Designing a minibinder against a bacterial phage ABA sandwich domain-containing protein

The target sequence: MIQYPLTTATYSGIKENKKVGDMETGHENLIDAIHKMHGCQSQWIESIPVKETFQDQIVWEGIVQVFELIDHPTAKKCYAWSYKTDSGKRKFVAVLHQEPVVSAPDAVKAAIVAAERNR

The starting binder: QSIFERVAASTPPEGPVLLYQAAQRLQKKFKEKGDNKKLKKVEKAMKIIDEYWRETAVLVREPGEPNKKLDKKANKVAKKAIKLLKQVIN

Modelled complex:
Amino acid sequence: MIQYPLTTATYSGIKENKKVGDMETGHENLIDAIHKMHGCQSQWIESIPVKETFQDQIVWEGIVQVFELIDHPTAKKCYAWSYKTDSGKRKFVAVLHQEPVVSAPDAVKAAIVAAERNR
Amino acid sequence: QSIFERVAASTPPEGPVLLYQAAQRLQKKFKEKGDNKKLKKVEKAMKIIDEYWRETAVLVREPGEPNKKLDKKANKVAKKAIKLLKQVIN
Repeated sequence: MIQYPLTTATYSGIKENKKVGDMETGHENLIDAIHKMHGCQSQWIESIPVKETFQDQIVWEGIVQVFELIDHPTAKKCYAWSYKTDSGKRKFVAVLHQEPVVSAPDAVKAAIVAAERNR
Repeated sequence: QSIFERVAASTPPEGPVLLYQAAQRLQKKFKEKGDNKKLKKVEKAMKIIDEYWRETAVLVREPGEPNKKLDKKANKVAKKAIKLLKQVIN
């Protein structure tokens, strides 16, 4: 069972503007972010477009970048993207490939849930 | 160079990675020797690091900004693992 189900409570904590993973950030900036967050080097594998909806509303749409983690002992991959906040600051997201996160959509759901918990 | 010196020279997020790798090697060693007391301590250190990775599976960062809270968490986890691993390394 996926640990990160979207719910009405989760959705209510997300700003009305949909969050978007963008392609403007080079893979090098994401690799650096992964190293500073999760402590390992990484190598890009692929880009996966993701669109998450809840009650017919797009709650997240963008491109998730998938990275192989070099020498990480338990997580072989990481899902990462960046986005701009309303204030124009860029934020980086990095999600380890570890159950219950086993796909790019899982990583996005995990990030939405984590954002709600930090409200 | 000892694992503890390598961890001290590393960045905070690298510490748990290095310690877990060392713990995996010790786990294999103590399983082969049948040293169950030392094996339990190694596996406890691995569990502490694994729980840290579960708690920090999703991270958000601004570029150019040091993340003192995240680094403090990584250092705290490393200290706990080091305390256990020092008990099983001569």

Every structure here comes from a model, and every effect on binding is predicted by evaluating the modelled interface, not measured.

1. We begin with three binder edits: Pro13→Thr, Gln21→Met and Arg54→Asn. Pro13 rests on target Lys36, Gln21 hydrogen-bonds to the target backbone at Asp71, and Arg54 grazes target Gln98. The mutant ranks far worse than its parent, the starting design, and cannot be placed reliably. Methionine cannot replace glutamine's hydrogen bond, which may contribute.

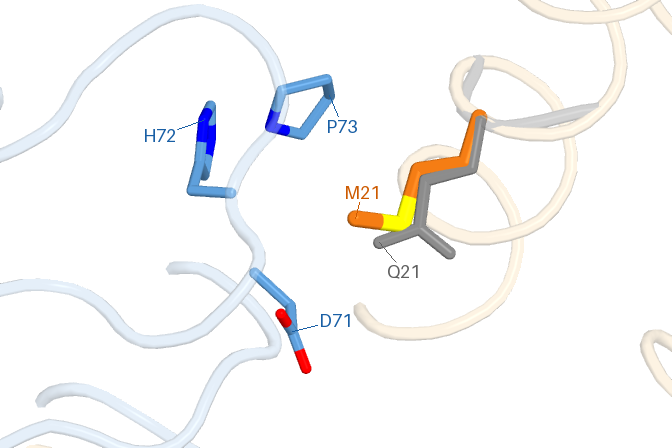
Gln21→Met on the parent's pose near target Asp71, His72 and Pro73, with the old side chain gray, the new one orange and target residues blue. The close-ups each come from a single predicted structure, whose polar contacts are dashed; the text follows the consensus of the predictions, so the two can differ.

2. Now Gln21→Met comes with Gln24→Leu and Val58→Ile. Gln24 brushes target Pro73, while Val58, on the binder's strand, sits against target Val95, Ala110, Ala111 and Ala114. The calculation strongly disfavors this mutant, finding no dependable pose. The missing Gln21 bond is again a suspect, though isoleucine might also crowd the alanines.

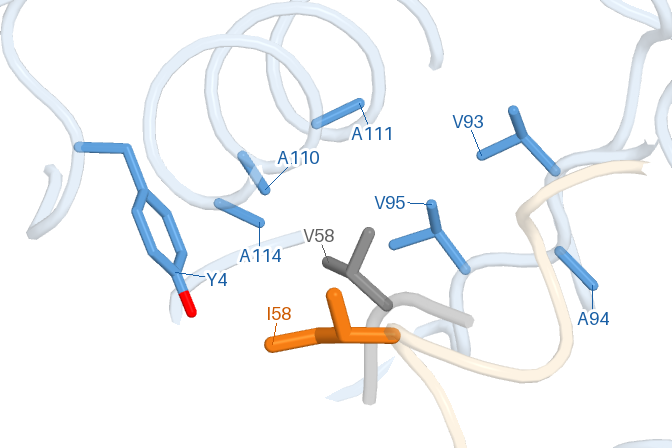
Val58→Ile on the parent's pose, near target Val95, Ala110, Ala111 and Ala114.

3. Next come Glu14→Lys, Glu62→Arg and Pro63→Val. Glu14 hydrogen-bonds to target His35; the loop residues Glu62 and Pro63 touch target Lys91 and Phe92, respectively. Predicted binding is far worse, and the pose is uncertain. Two acids become bases, perhaps unwelcome on a lysine-rich surface.

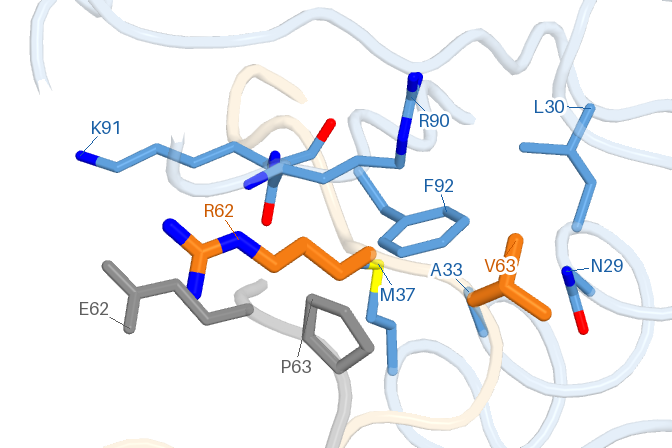
Pro63→Val and Glu62→Arg on the parent's pose, near target Arg90, Lys91 and Phe92.

4. Consider Pro13→Ser, Leu59→Ile and Glu62→Leu. Pro13 and Glu62 lean on target lysines; Leu59 touches target Met37 and His38 and pairs its backbone with Ala94. The modelled interface deteriorates sharply. With no trustworthy pose, we cannot say which edit matters.

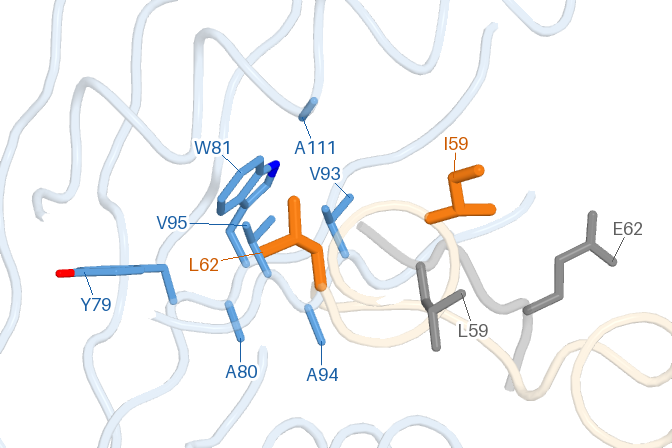
Leu59→Ile and Glu62→Leu on the parent's pose, near target Val93, Ala94 and Val95.

5. Here we have Glu14→Tyr and Arg61→Glu. Glu14 contacts target His35 and Gly39; Arg61 lies along target Lys36 and Met37, its backbone paired with Phe92. This mutant ranks far worse and has no convincing placement. Losing the His35 bond could contribute, but no contacts are available to tell us.

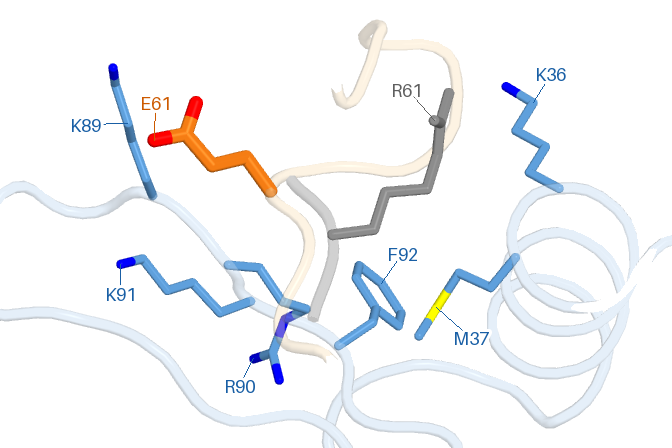
Arg61→Glu near target Lys36, Met37 and Phe92.

6. Take Gln1→Met and Ala57→Phe. Gln1 has no steady target contact, and Ala57, just before the binder's strand, pairs its backbone with target Leu96. The mutant ranks better and becomes the parent. Phe57 covers target Val95 and Ala114, and the strand pairing slides by two residues: Phe57 now bonds to target Ala94, and Leu59 to Phe92. Met1 still has no steady partner, so the likelier cause is the ring covering a nonpolar patch, although it is not tested alone.

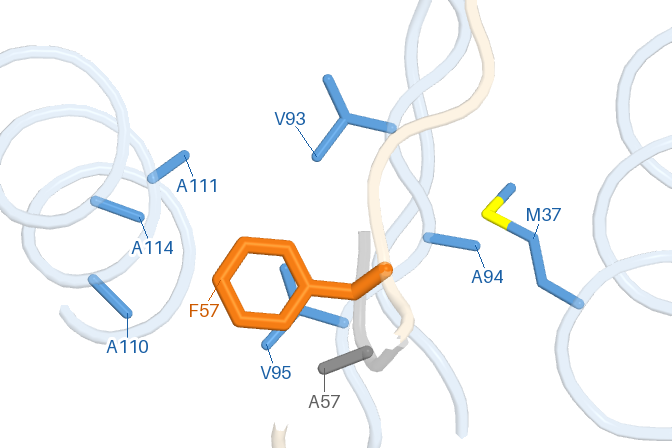
Ala57→Phe, with the old binder laid onto the new pose, near target Ala94, Val95 and Ala114.

7. Now we try Arg61→Tyr, Asn67→Leu and Lys68→Glu. In this parent, Arg61 pairs its backbone with target Arg90; the other two have no steady partners. The modelled interface improves, and all three edits carry forward. Tyr61 keeps the pairing, hydrogen-bonds to target Asp32 and lies against Phe92. Leu67 meets target Lys36, Glu68 stays unengaged, and binder Glu65 gains a salt bridge to target Lys89. Added packing and less positive charge could both help.

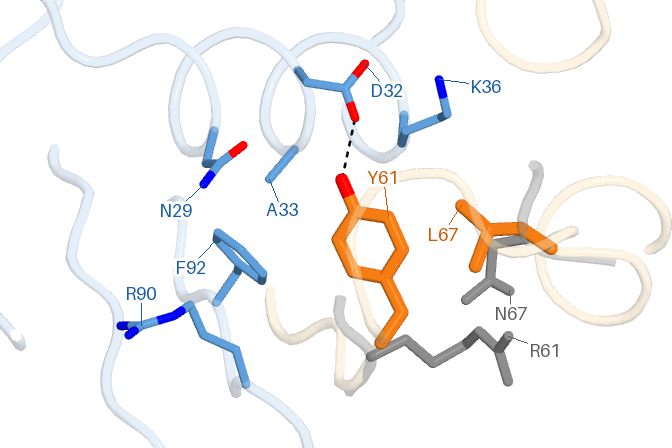
Arg61→Tyr and Asn67→Leu near target Asp32, Lys36, Arg90 and Phe92.

8. The edits are Ala22→Glu, at a helix position without steady contact, and Pro63→Glu, where proline touches target Asn29. The ranking is essentially unchanged, so the parent stays. Glu63 hydrogen-bonds to the backbone of target Arg90, while binder Pro13 trades target His35 and Lys36 for His38. Gains and losses may cancel.

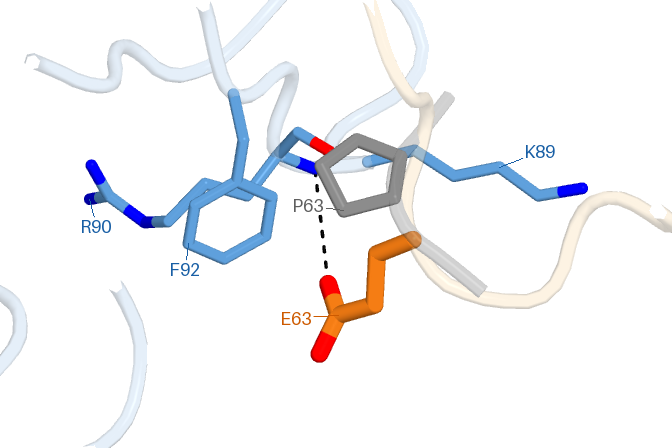
Pro63→Glu, with the old binder laid onto the new pose, near target Lys89, Arg90 and Phe92.

9. What about Glu14→Val and Leu67→Phe? Glu14 hydrogen-bonds to target His35, and Leu67 rests on target Lys36. The mutant is predicted to bind worse. Val14 touches target Gly39 instead, Phe67 moves to Met37, and binder Gln24 loses its bond to the target backbone at Pro73. The new nonpolar contacts apparently do not repay the lost polar ones.

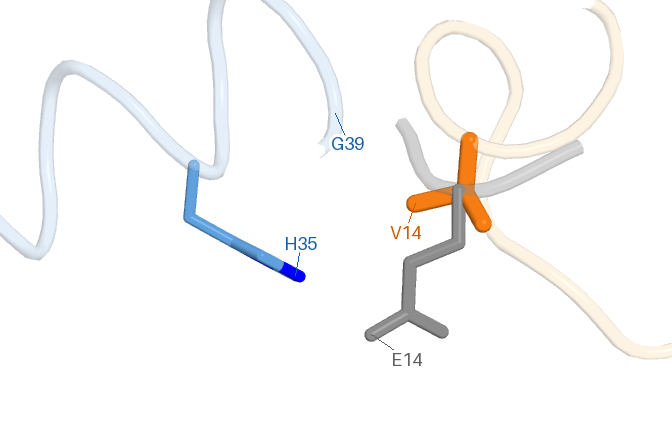
Glu14→Val near target His35 and Gly39.

10. Phe57→Ala and Tyr61→Arg restore two starting residues. Phe57 covers target Val95, Ala111 and Ala114; Tyr61 engages target Asp32 and Phe92. The calculation strongly disfavors the pair. The pose shifts back to the original strand pairing, Ala57 leaves the patch, and Arg61 sits near the like charge of target Lys36. The rings appear valuable together, though we cannot separate their shares.

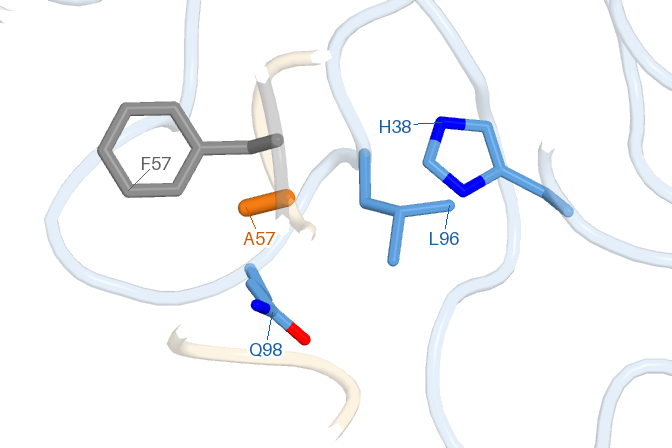
Phe57→Ala, with the old binder laid onto the new pose, near target His38, Leu96 and Gln98.

11. Next are Tyr52→His, Glu62→Ala and Leu70→Gln. Tyr52 skims target Met37, Glu62 lies against target Lys89, and Leu70 against target Lys36. The mutant ranks far worse, with no reliable pose. Removing an acid beside one lysine and nonpolar packing beside another may both be costly.

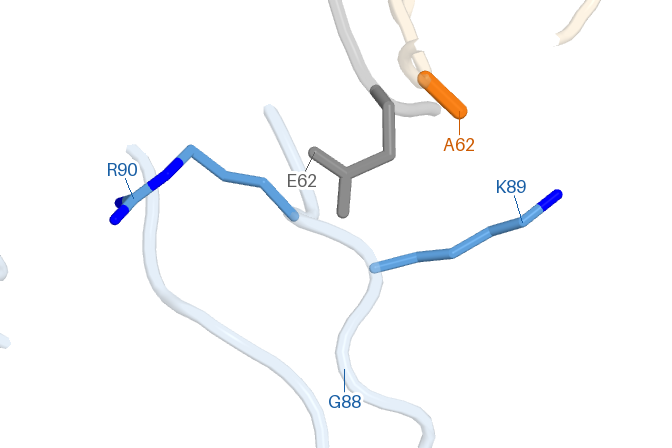
Glu62→Ala on the parent's pose, near target Gly88, Lys89 and Arg90.

12. We turn to Tyr20→Asn, Thr56→Gln and Phe57→Val. Tyr20 rests on target Pro73 and Thr74, Thr56 grazes target Met37 and His38, and Phe57 covers the target's Val95 patch. The modelled interface deteriorates greatly. In a shifted pose, Asn20 touches target Ile2, Gln56 makes only glancing contact, and Val57 pairs with target Leu96. Giving up two rings probably sacrifices too much packing.

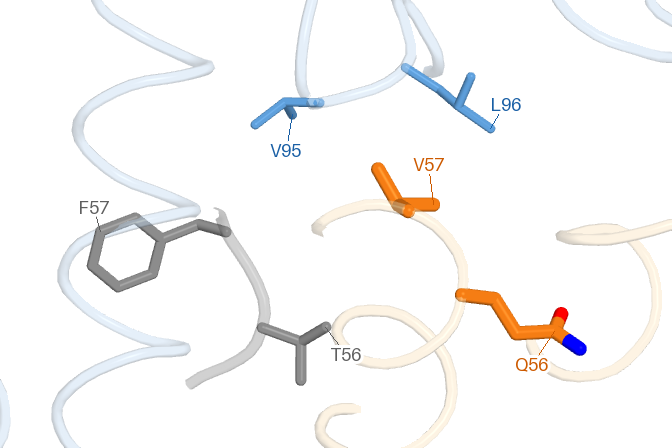
Phe57→Val and Thr56→Gln, with the old binder laid onto the new pose, near target Val95 and Leu96.

13. Now come Arg54→Gln and Leu59→Val. Arg54, on a binder helix, touches target Gln98 and hydrogen-bonds to the backbone of Glu99; Leu59 sits on target Met37. Predicted binding is worse. Val59 keeps leucine's partners, but Gln54 hardly reaches Gln98 and loses the bond, suggesting that arginine's reach matters.

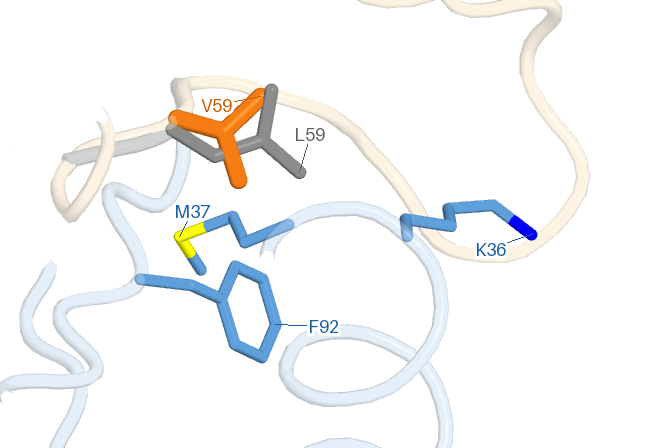
Leu59→Val near target Lys36, Met37 and Phe92.

14. Here the edits are Val17→Leu and Leu67→Tyr. Val17 sits on target Gly39, and Leu67 on target Lys36. The mutant ranks worse. Leu17 adds contacts with target Cys40, His72 and Pro73, but Tyr67 only brushes Lys36, and the binder's Glu65 salt bridge disappears. As with phenylalanine, a ring at 67 may fit poorly against that lysine.

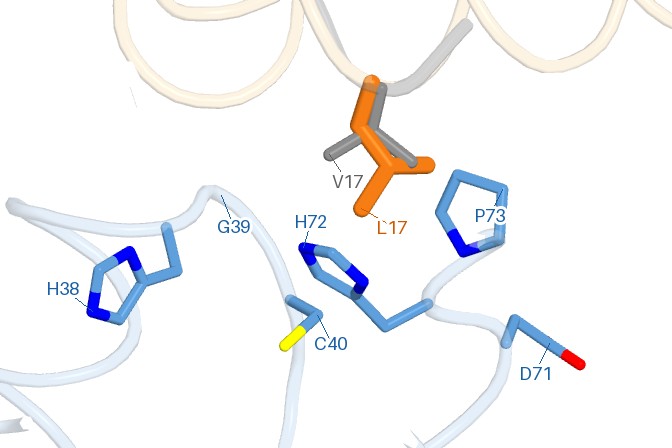
Val17→Leu near target Gly39, Cys40, His72 and Pro73.

15. Consider Phe57→Tyr, Leu59→Phe and Tyr61→Trp, replacing residues that rest on target Val95, Met37 and Phe92, respectively. The mutant is predicted to bind far worse. The strand returns to its original pairing, Tyr57 loses target Ala111 and Ala114, and Trp61 packs broadly but lacks the bond to target Asp32. The added bulk may not fit the parent's arrangement.

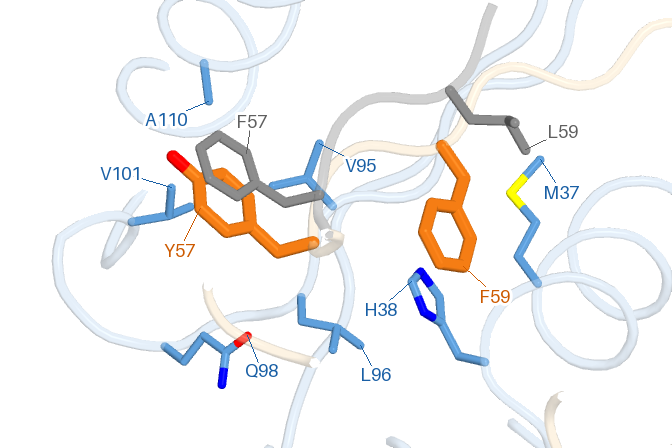
Phe57→Tyr and Leu59→Phe, with the old binder laid onto the new pose, near target Met37, His38, Val95 and Leu96.

16. We try Glu14→Lys, Phe57→Leu and Leu59→Ile, at positions touching target His35, the Val95 patch and Met37, respectively. The ranking holds about level, and the parent stays. The pose shifts, restoring the original strand pairing. Lys14 bonds to the target backbone at Gly39, Ile59 touches target Met37 and His38, and Leu57 nestles among target Tyr4, Val95, Leu96, Gln98 and Val101. This alternative packing plausibly compensates, so neither Glu14 nor Phe57 seems indispensable.

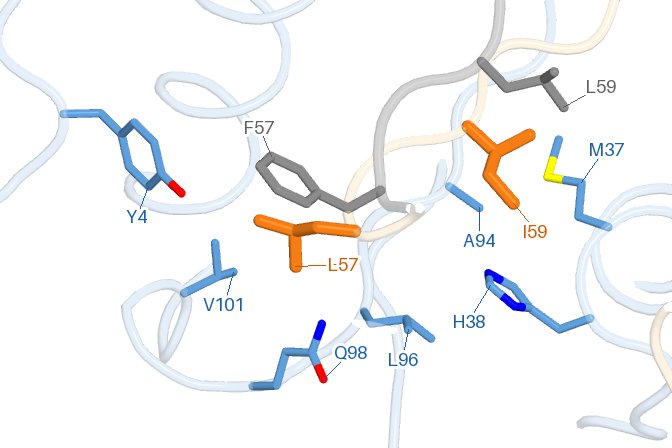
Phe57→Leu and Leu59→Ile, with the old binder laid onto the new pose, near target Tyr4, Met37, Leu96 and Val101.

17. Take Tyr20→Phe, Arg54→Lys and Glu65→Leu. Tyr20 lies on target Pro73 and Thr74, Arg54 bonds to the target backbone at Glu99, and Glu65 forms a salt bridge with target Lys89. The calculation disfavors this mutant. Phe20 keeps its packing, but Lys54 loses the bond and Leu65 has no steady partner, so the polar losses are the likelier cause.

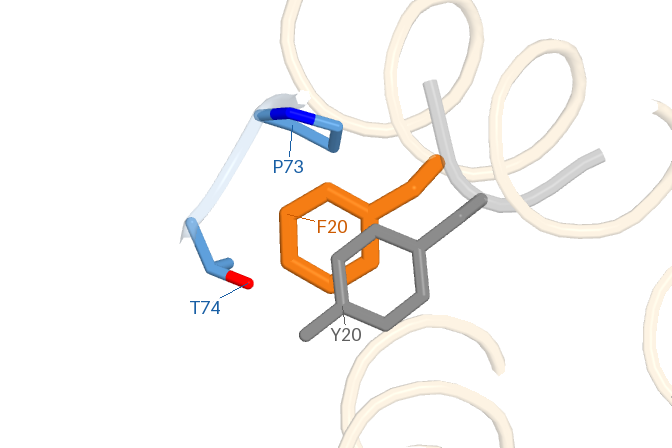
Tyr20→Phe near target Pro73 and Thr74.

The best design is mutant 7, carrying Gln1→Met, Ala57→Phe, Arg61→Tyr, Asn67→Leu and Lys68→Glu. It ranks far better than the start, and its interface is predicted with confidence.

Its sequence: MSIFERVAASTPPEGPVLLYQAAQRLQKKFKEKGDNKKLKKVEKAMKIIDEYWRETFVLVYEPGEPLEKLDKKANKVAKKAIKLLKQVIN

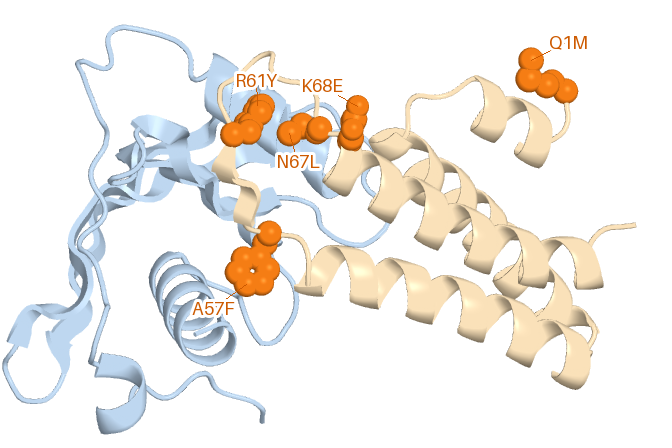
The whole final complex, with the target pale blue, the binder pale orange and side chains that differ from the start as orange spheres.

So what does this target want? The predictions favor a binder strand whose positions 57, 59 and 61 pair with target Ala94, Phe92 and Arg90. They favor a sizable nonpolar side chain at 57, phenylalanine here, though leucine serves in another pose. Leucine at 59 covers target Met37, and tyrosine at 61 offers both a ring for target Phe92 and a hydroxyl for Asp32.

Around that strand, they favor acids at binder positions 62 and 65 near target Lys89, and leucines at 67 and 70 against target Lys36. On the binder's helices, Tyr20 and Trp53 cover target Pro73 and Thr74, while Glu14, Gln21 and Arg54 supply hydrogen bonds.

The calculation argues against small residues at 57, enlarging 57, 59 and 61 together, rings at 67, and removing polar contacts without compensation. Because every mutant combines edits, each preference for a single position remains an inference.